The target is a DUF3558 domain-containing protein from Actinokineospora.

Target sequence: MGVRSWAGAVLVAVALGTSACSSDEQAAPPPPTPIGDGPLRLTDPCTLLPASAASVAGLRRVTPTGGTGYRDCQFEHGPQGSAPDYSVSVGIIASGEFPSTQDSTLFVRDTTAPAGRQGTRLRYTAVPACQYVADTAPKERISVMVTGAAGGAEQACQVLDSLAAEVVKALPAGV

Starting minibinder sequence: NDKAFFIINIRQLLRYVLRRLEYRLRRRKKKDDDDDEEDEEEEERELYNALSFLLKIIEKYILR

In silico complex, binder last:
Amino acid sequence: MGVRSWAGAVLVAVALGTSACSSDEQAAPPPPTPIGDGPLRLTDPCTLLPASAASVAGLRRVTPTGGTGYRDCQFEHGPQGSAPDYSVSVGIIASGEFPSTQDSTLFVRDTTAPAGRQGTRLRYTAVPACQYVADTAPKERISVMVTGAAGGAEQACQVLDSLAAEVVKALPAGV
Amino acid sequence: NDKAFFIINIRQLLRYVLRRLEYRLRRRKKKDDDDDEEDEEEEERELYNALSFLLKIIEKYILR
Repeated sequence: MGVRSWAGAVLVAVALGTSACSSDEQAAPPPPTPIGDGPLRLTDPCTLLPASAASVAGLRRVTPTGGTGYRDCQFEHGPQGSAPDYSVSVGIIASGEFPSTQDSTLFVRDTTAPAGRQGTRLRYTAVPACQYVADTAPKERISVMVTGAAGGAEQACQVLDSLAAEVVKALPAGV
Repeated sequence: NDKAFFIINIRQLLRYVLRRLEYRLRRRKKKDDDDDEEDEEEEERELYNALSFLLKIIEKYILR
């Protein structure tokens, strides 16, 4: 008596025709884990320097890496198979605090506005590096960093200024 | 957390150091051709400067 009441289990598989019986489905890669609450929290930083702009600049994309609270895309300049003469990082930083802007022993700081977006340029005092940082939200920033230029930090900044403009142009609308 | 900016910079500079070291070790015969002794000394100085700079950042902003 009791068991026949239970035999009425309705099949969930009544969905008709959705069976795209996919032994071999074309799944998109899983979305990235959000790195905060800002507008770029799911953005692949490699999209912020599009392949066409990277190619014009002579940059090859290399395997990206990431860390806690940030995501970045790496590029190298120079012939394939040789040591790069400089590298480029495009990063998205989900941080509430922008580290000290008053430390002139580590950085020479300027205000710049590549492609009209006001931000901070950091010329490194002891390494051949230059970095552009700009807010995209109260707790979200982008970073473009050039490292290793043979002409030192000044050459790194020259390269950075043009690349930062391209990255700013690639920001999603409304950012 | 609030130190993410310094962490990303430390990783970038460390990556720079490691890539330069890796290329020296793998591509040494490409450097035999040219002013390789002078180029090696300059790279060693750059690596030392980058490591010293990383240490200053770590001491000032991470370890304080």

All structures and binding outcomes here are computational predictions, and none has been measured.

## Mutant 1: N49Y

With N49Y, is predicted binding to the target tightened or loosened?

Result: Loosened, by the look of it. N49, on the binder's second helix, only grazes target A126 and V127. With tyrosine there, the complex cannot be modelled reliably. The larger ring may fit poorly beside this target loop.

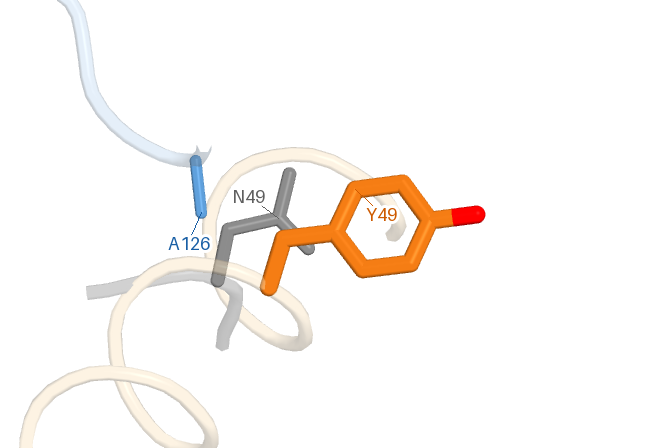
N49Y beside target A126, with the old side chain gray, the new one orange and target residues blue. Each close-up shows one of several predicted models, with close polar atoms joined by dashes; the text follows the consensus of the predictions, so the two can differ.

## Mutant 2: D2N

Is D2N predicted to be beneficial, detrimental or neutral?

Result: Neutral. D2, in the binder's opening loop, brushes target S95, G96 and E97, while N2 makes a backbone hydrogen bond to S95. Neither that bond nor the lost charge brings a clear gain, and the starting design remains the incumbent, the best so far.

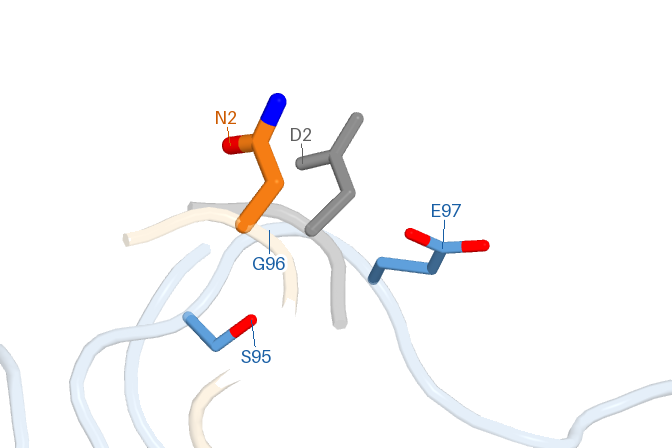
D2N with target S95, G96 and E97.

## Mutant 3: A50Y

Does A50Y undermine what the incumbent does well against the target?

Result: No, it is predicted to keep pace. A50, on the second helix, hardly reaches target V127. Tyrosine lies against target V127 and P128 and hydrogen-bonds to the backbone of G148. There seems to be room for a ring, but extra contacts need not pay, and A50 stays.

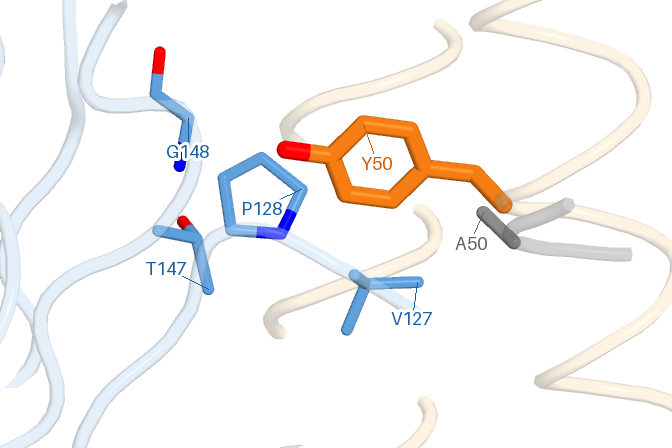
A50Y with target V127, P128, T147 and G148.

## Mutant 4: F6M

Might the F6M mutant be expected to bind more poorly?

Result: Yes, poorer binding is expected. F6, on the first helix, rests on target P99, and the methionine version has no dependable placement. Aromatic rings stack well on proline, which a flexible methionine may be unable to imitate.

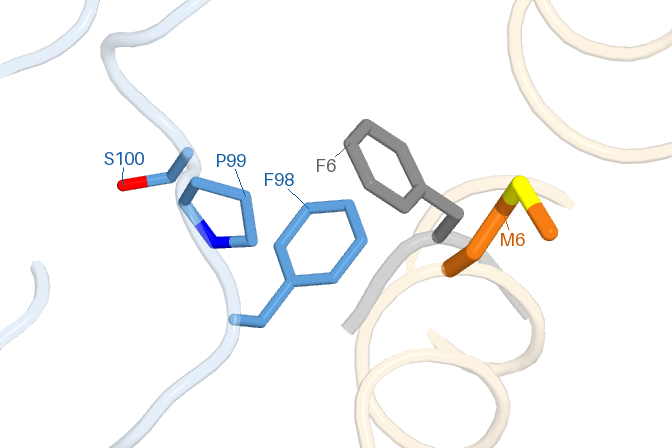
F6M with target F98, P99 and S100.

## Mutant 5: K29E

How does K29E affect predicted binding?

Result: Favourably, and this mutant becomes the incumbent. Neither lysine nor glutamate at this first-helix position keeps a steady contact with the target. Elsewhere, binder I8 gains packing against target D72. The contacts do not explain the improvement, though reversing a charge in a very basic stretch could act indirectly.

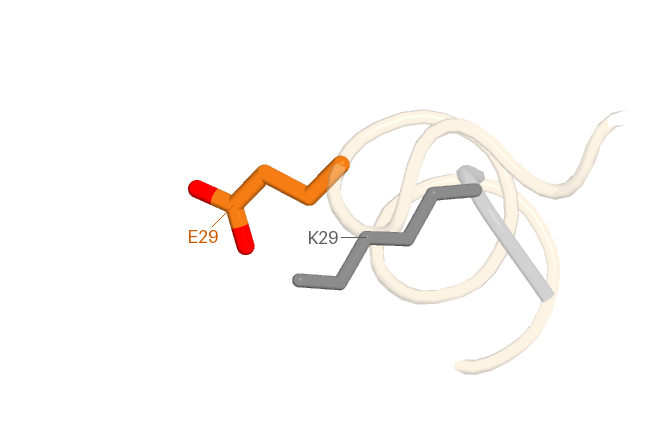
K29E, with the old binder laid onto the new pose and no target residue close enough to draw.

## Mutant 6: F5Y and R15D

Is the mutant with F5Y and R15D predicted to be the better binder?

Result: No, it is predicted to be far worse. On the first helix, F5 nestles among target I93, F98, P99, Q131 and V133, and R15 lies against target Q74. The mutant yields no trustworthy complex. A hydroxyl may disturb the largely nonpolar pocket, or aspartate may be repelled by target D72 and E76; the pair cannot separate these causes.

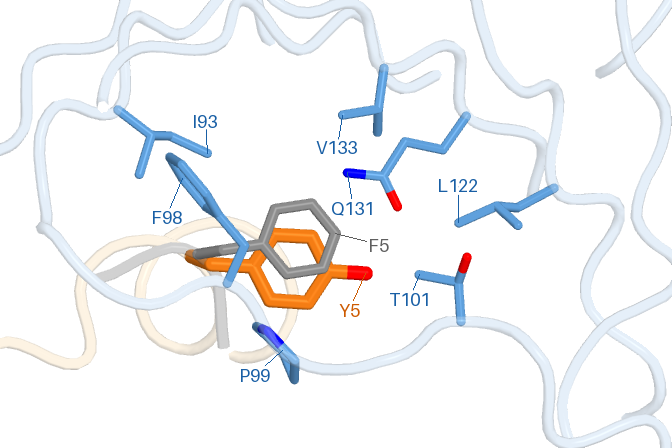
F5Y with target I93, F98, P99, Q131 and V133 among the surrounding residues.

## Mutant 7: R11M and F53Y

With R11M and F53Y, is modelled binding tightened or loosened?

Result: Greatly loosened. R11, on the first helix, both hydrogen-bonds to and leans on target Y70. F53, on the second, sits against target L106, Y124, A126 and V127. Methionine gives up arginine's polar head, tyrosine adds a polar group to a greasy contact, and the pose becomes uncertain. Either mutation could be responsible.

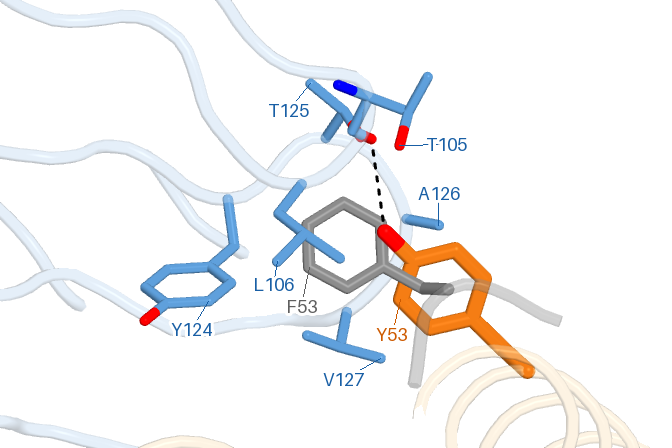
F53Y with target L106, Y124, A126, V127 and their neighbours.

## Mutant 8: D2T

Which label fits the prediction for D2T: beneficial, detrimental or neutral?

Result: Detrimental. In the incumbent, D2 makes a backbone hydrogen bond to target S95. T2 merely skims target S95 and E97, and binder I8 loses its contact with target D72. Since asparagine is tolerated, threonine's branched shape is a likelier cause than the missing charge.

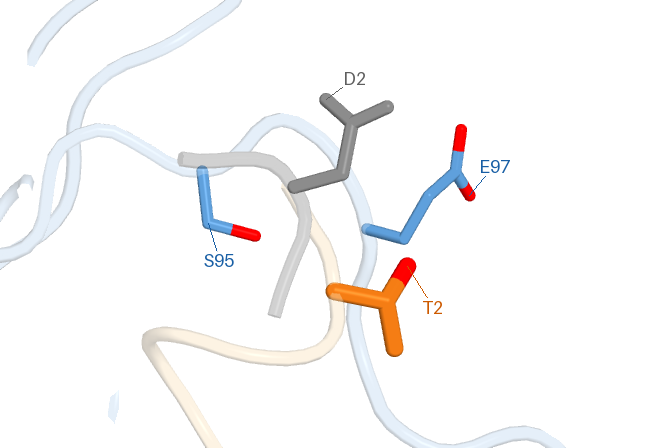
D2T with target S95 and E97, the old binder laid onto the new pose.

## Mutant 9: F53Y

Does F53Y alone undermine the incumbent's predicted binding?

Result: Yes, severely. The packing of F53 against target L106, Y124, A126 and V127 gives way to a complex that cannot be placed with confidence. This patch apparently has no room or partner for a hydroxyl. F53Y could account for the loss in mutant 7 by itself, leaving the effect of R11M unknown.

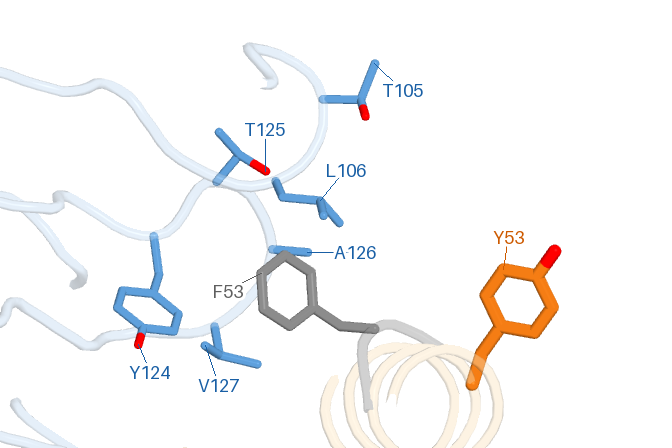
F53Y near target L106, Y124, A126 and V127, the mutant laid onto the earlier pose.

## Mutant 10: N1R

Should the N1R mutant be expected to bind more poorly?

Result: Yes, weaker binding is predicted. N1, at the binder's tip, lightly touches target T68, A94 and S95, whereas arginine finds no lasting partner. Such faint contacts offer little explanation for the decline.

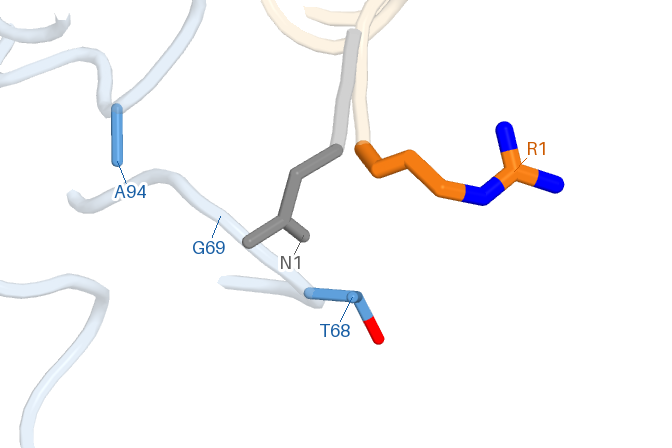
N1R with target T68, G69 and A94.

## Mutant 11: A4K and F5T

What is the combined effect of A4K and F5T on computed binding?

Result: Strongly unfavourable. A4 sits against target G69, next to F5 in its pocket around target I93 and F98. No reliable pose emerges for the mutant. Lysine may crowd a close approach, and threonine probably leaves the pocket underfilled, but their shares are unresolved.

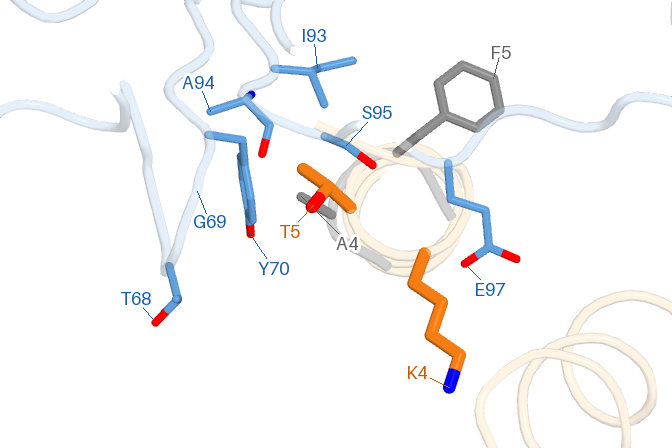
A4K and F5T near target G69, Y70, I93 and A94, the mutant laid onto the earlier pose.

## Mutant 12: F5N

Is the F5N mutant predicted to outperform the incumbent?

Result: No, it is predicted to be much worse. Asparagine replaces the ring that contacts target I93, F98, P99, Q131 and V133, and the docking is no longer convincing. A small polar side chain is presumably a poor match for this mostly hydrophobic site.

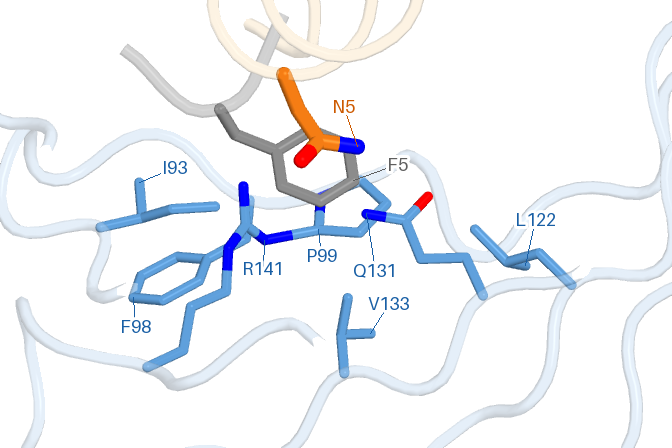
F5N with target I93, F98, P99, Q131 and V133 among the surrounding residues.

## Mutant 13: Y16L and R19K

Do Y16L and R19K together tighten or loosen predicted binding?

Result: They appear to loosen it sharply. On the first helix, Y16 covers target P128 and G148, while R19 forms a salt bridge with target E76. The mutant's position on the target is unresolved. Leucine loses the flat ring and lysine keeps the charge with different geometry, but neither is tested alone.

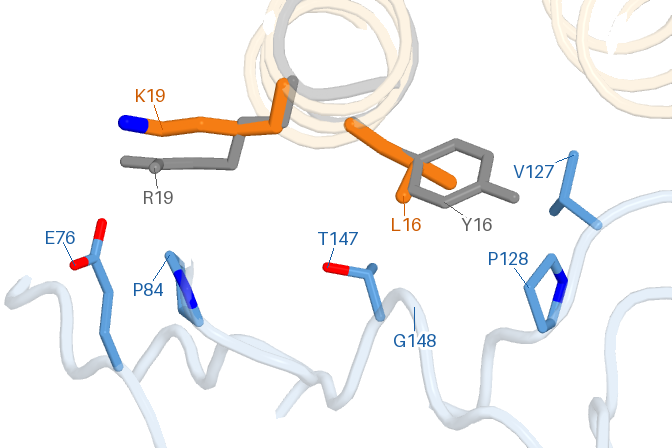
Y16L and R19K near target E76, P84, P128 and G148, the mutant laid onto the earlier pose.

## Mutant 14: F5L

Is F5L expected to be beneficial, detrimental or neutral?

Result: Highly detrimental. Leucine keeps position 5 hydrophobic, yet no credible complex forms in place of the ring's fit against target I93, F98, P99, Q131 and V133. Together with F5N, this suggests that the pocket needs phenylalanine's size and flat shape as well as its nonpolar character.

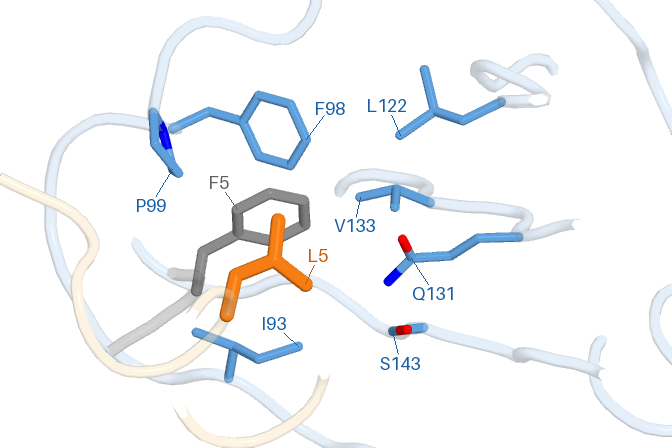
F5L with target I93, F98, P99, Q131 and V133 among the surrounding residues.

## Mutant 15: I8Y

Does I8Y undermine the incumbent's modelled hold on the target?

Result: No, it builds on it and becomes the new incumbent. I8, on the first helix, contacts target Y70, D72 and I93. Tyrosine retains Y70 and I93, extends over target G91 and S143, and hydrogen-bonds to S89 and S143. Glycine probably leaves room for the ring, while the serines satisfy its hydroxyl. Binder R11 also gains bonds to the target backbone at T65 and G66, although F5 and F6 give up some packing.

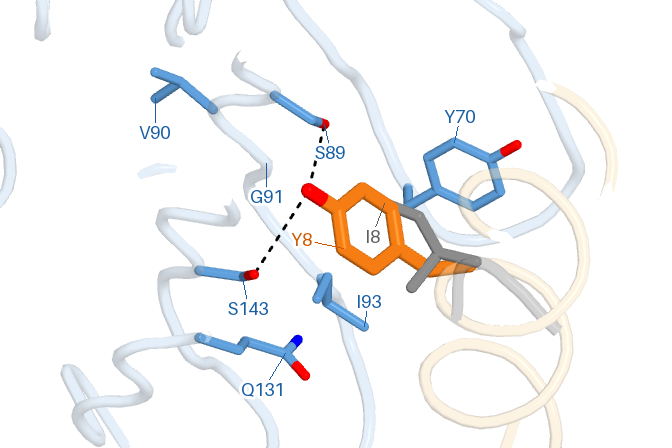
I8Y with target Y70, S89, G91, I93, S143 and their neighbours.

## Mutant 16: R15L

Might R15L be expected to weaken binding?

Result: No, predicted binding is similar, and R15 stays. Here the arginine bonds to the backbone of target T63, lies against T65 and Q74, and pairs with E76. Leucine keeps only the T65 packing. Meanwhile binder F6 gains contacts with target E97 and P99, and R19 with target S87, which may compensate. A positive charge seems optional here.

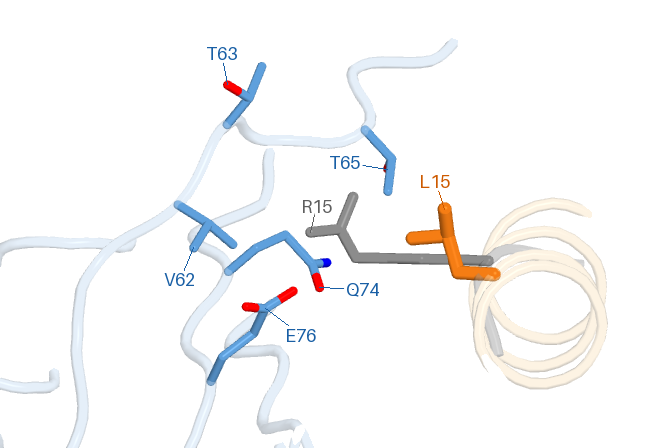
R15L with target V62, T63, T65, Q74 and E76.

## Mutant 17: I7R and N9V

How do I7R and N9V together affect predicted binding?

Result: Favourably, and both pass into the new incumbent. On the first helix, I7 scarcely meets target Y70, whereas R7 lies along target T68 and hydrogen-bonds to its backbone. V9 trades the hydrogen bond from N9 to target Q131 for packing on target Y124. Binder K3 gains a salt bridge with target E97, while the binder's tip loses its bonds to target S95. Arginine's reach or valine's nonpolar surface may help, but neither can be credited alone.

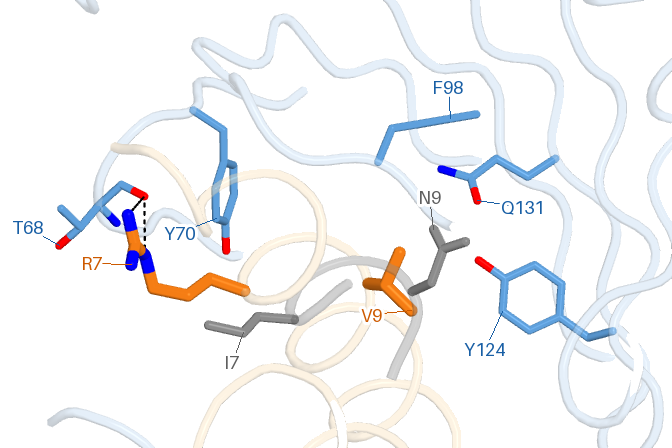
I7R and N9V with target T68, Y70, F98, Y124 and Q131.

## Mutant 18: Y48K

Is the Y48K mutant predicted to be the better binder?

Result: No, it is predicted to be comparable. Neither residue at this second-helix position has a consistent target contact, which probably explains the indifference. Y48 is retained.

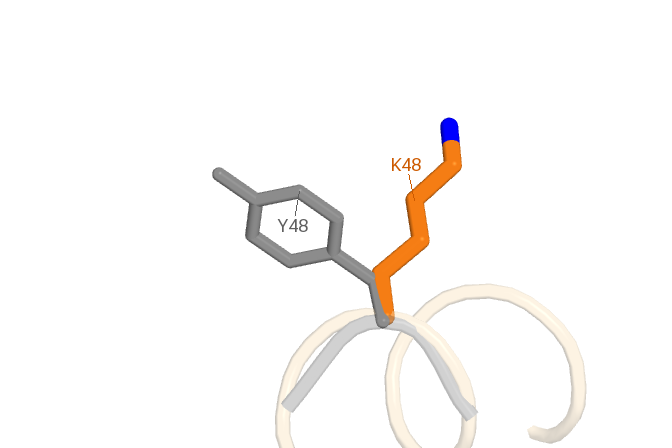
Y48K, with no target residue close enough to draw.

## Mutant 19: R19V

With R19V, is predicted binding tightened or loosened?

Result: Seemingly neither, so the incumbent stands. Valine exchanges the salt bridge to target E76 for packing on target P84. That bridge therefore looks dispensable, which points toward Y16L in mutant 13 without proving it, since lysine and the surrounding design differ.

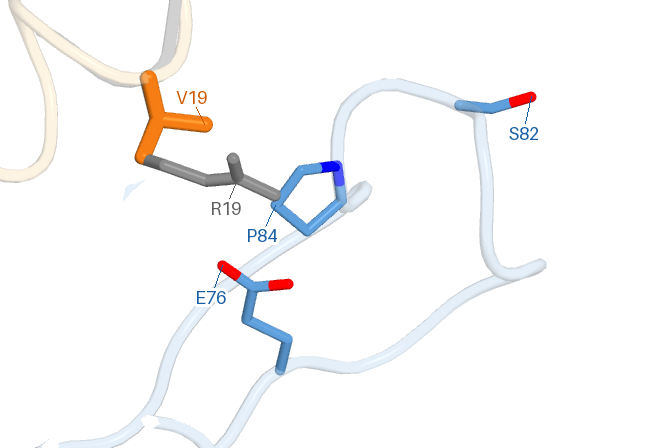
R19V with target E76, S82 and P84.

## What the predictions favor

The best design is mutant 17, carrying I7R, I8Y, N9V and K29E. It is predicted to bind far better than the start, with a confidently modelled interface.

Final sequence: NDKAFFRYVIRQLLRYVLRRLEYRLRRREKKDDDDDEEDEEEEERELYNALSFLLKIIEKYILR

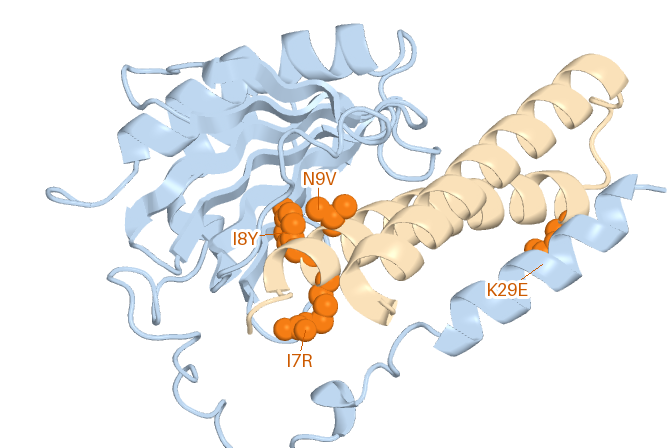
The final complex, with the target pale blue, the binder pale orange and side chains that differ from the start as orange spheres.

The predictions favor aromatic side chains matched to their sites. Binder position 5 wants phenylalanine against target I93, F98, P99 and V133, position 6 a ring on target P99, and position 53 phenylalanine against target L106, Y124, A126 and V127. Position 8 favors tyrosine, whose hydroxyl finds target S89 and S143.

Around this core, R7 and V9 are favored as a pair, E29 helps for unclear reasons, and Y16 is worth keeping on less direct evidence. Binder K3, K60 and R64 meet the acidic target residues E97 and D103, though their importance is untested. The arginines at 15 and 19 can each give way to a nonpolar residue at little predicted cost.

The predictions argue against leucine or asparagine at binder position 5, methionine at 6, tyrosine at 49 or 53, arginine at 1 and threonine at 2. Above all, they disfavor burying a hydroxyl without a partner or shrinking a ring that fills its pocket.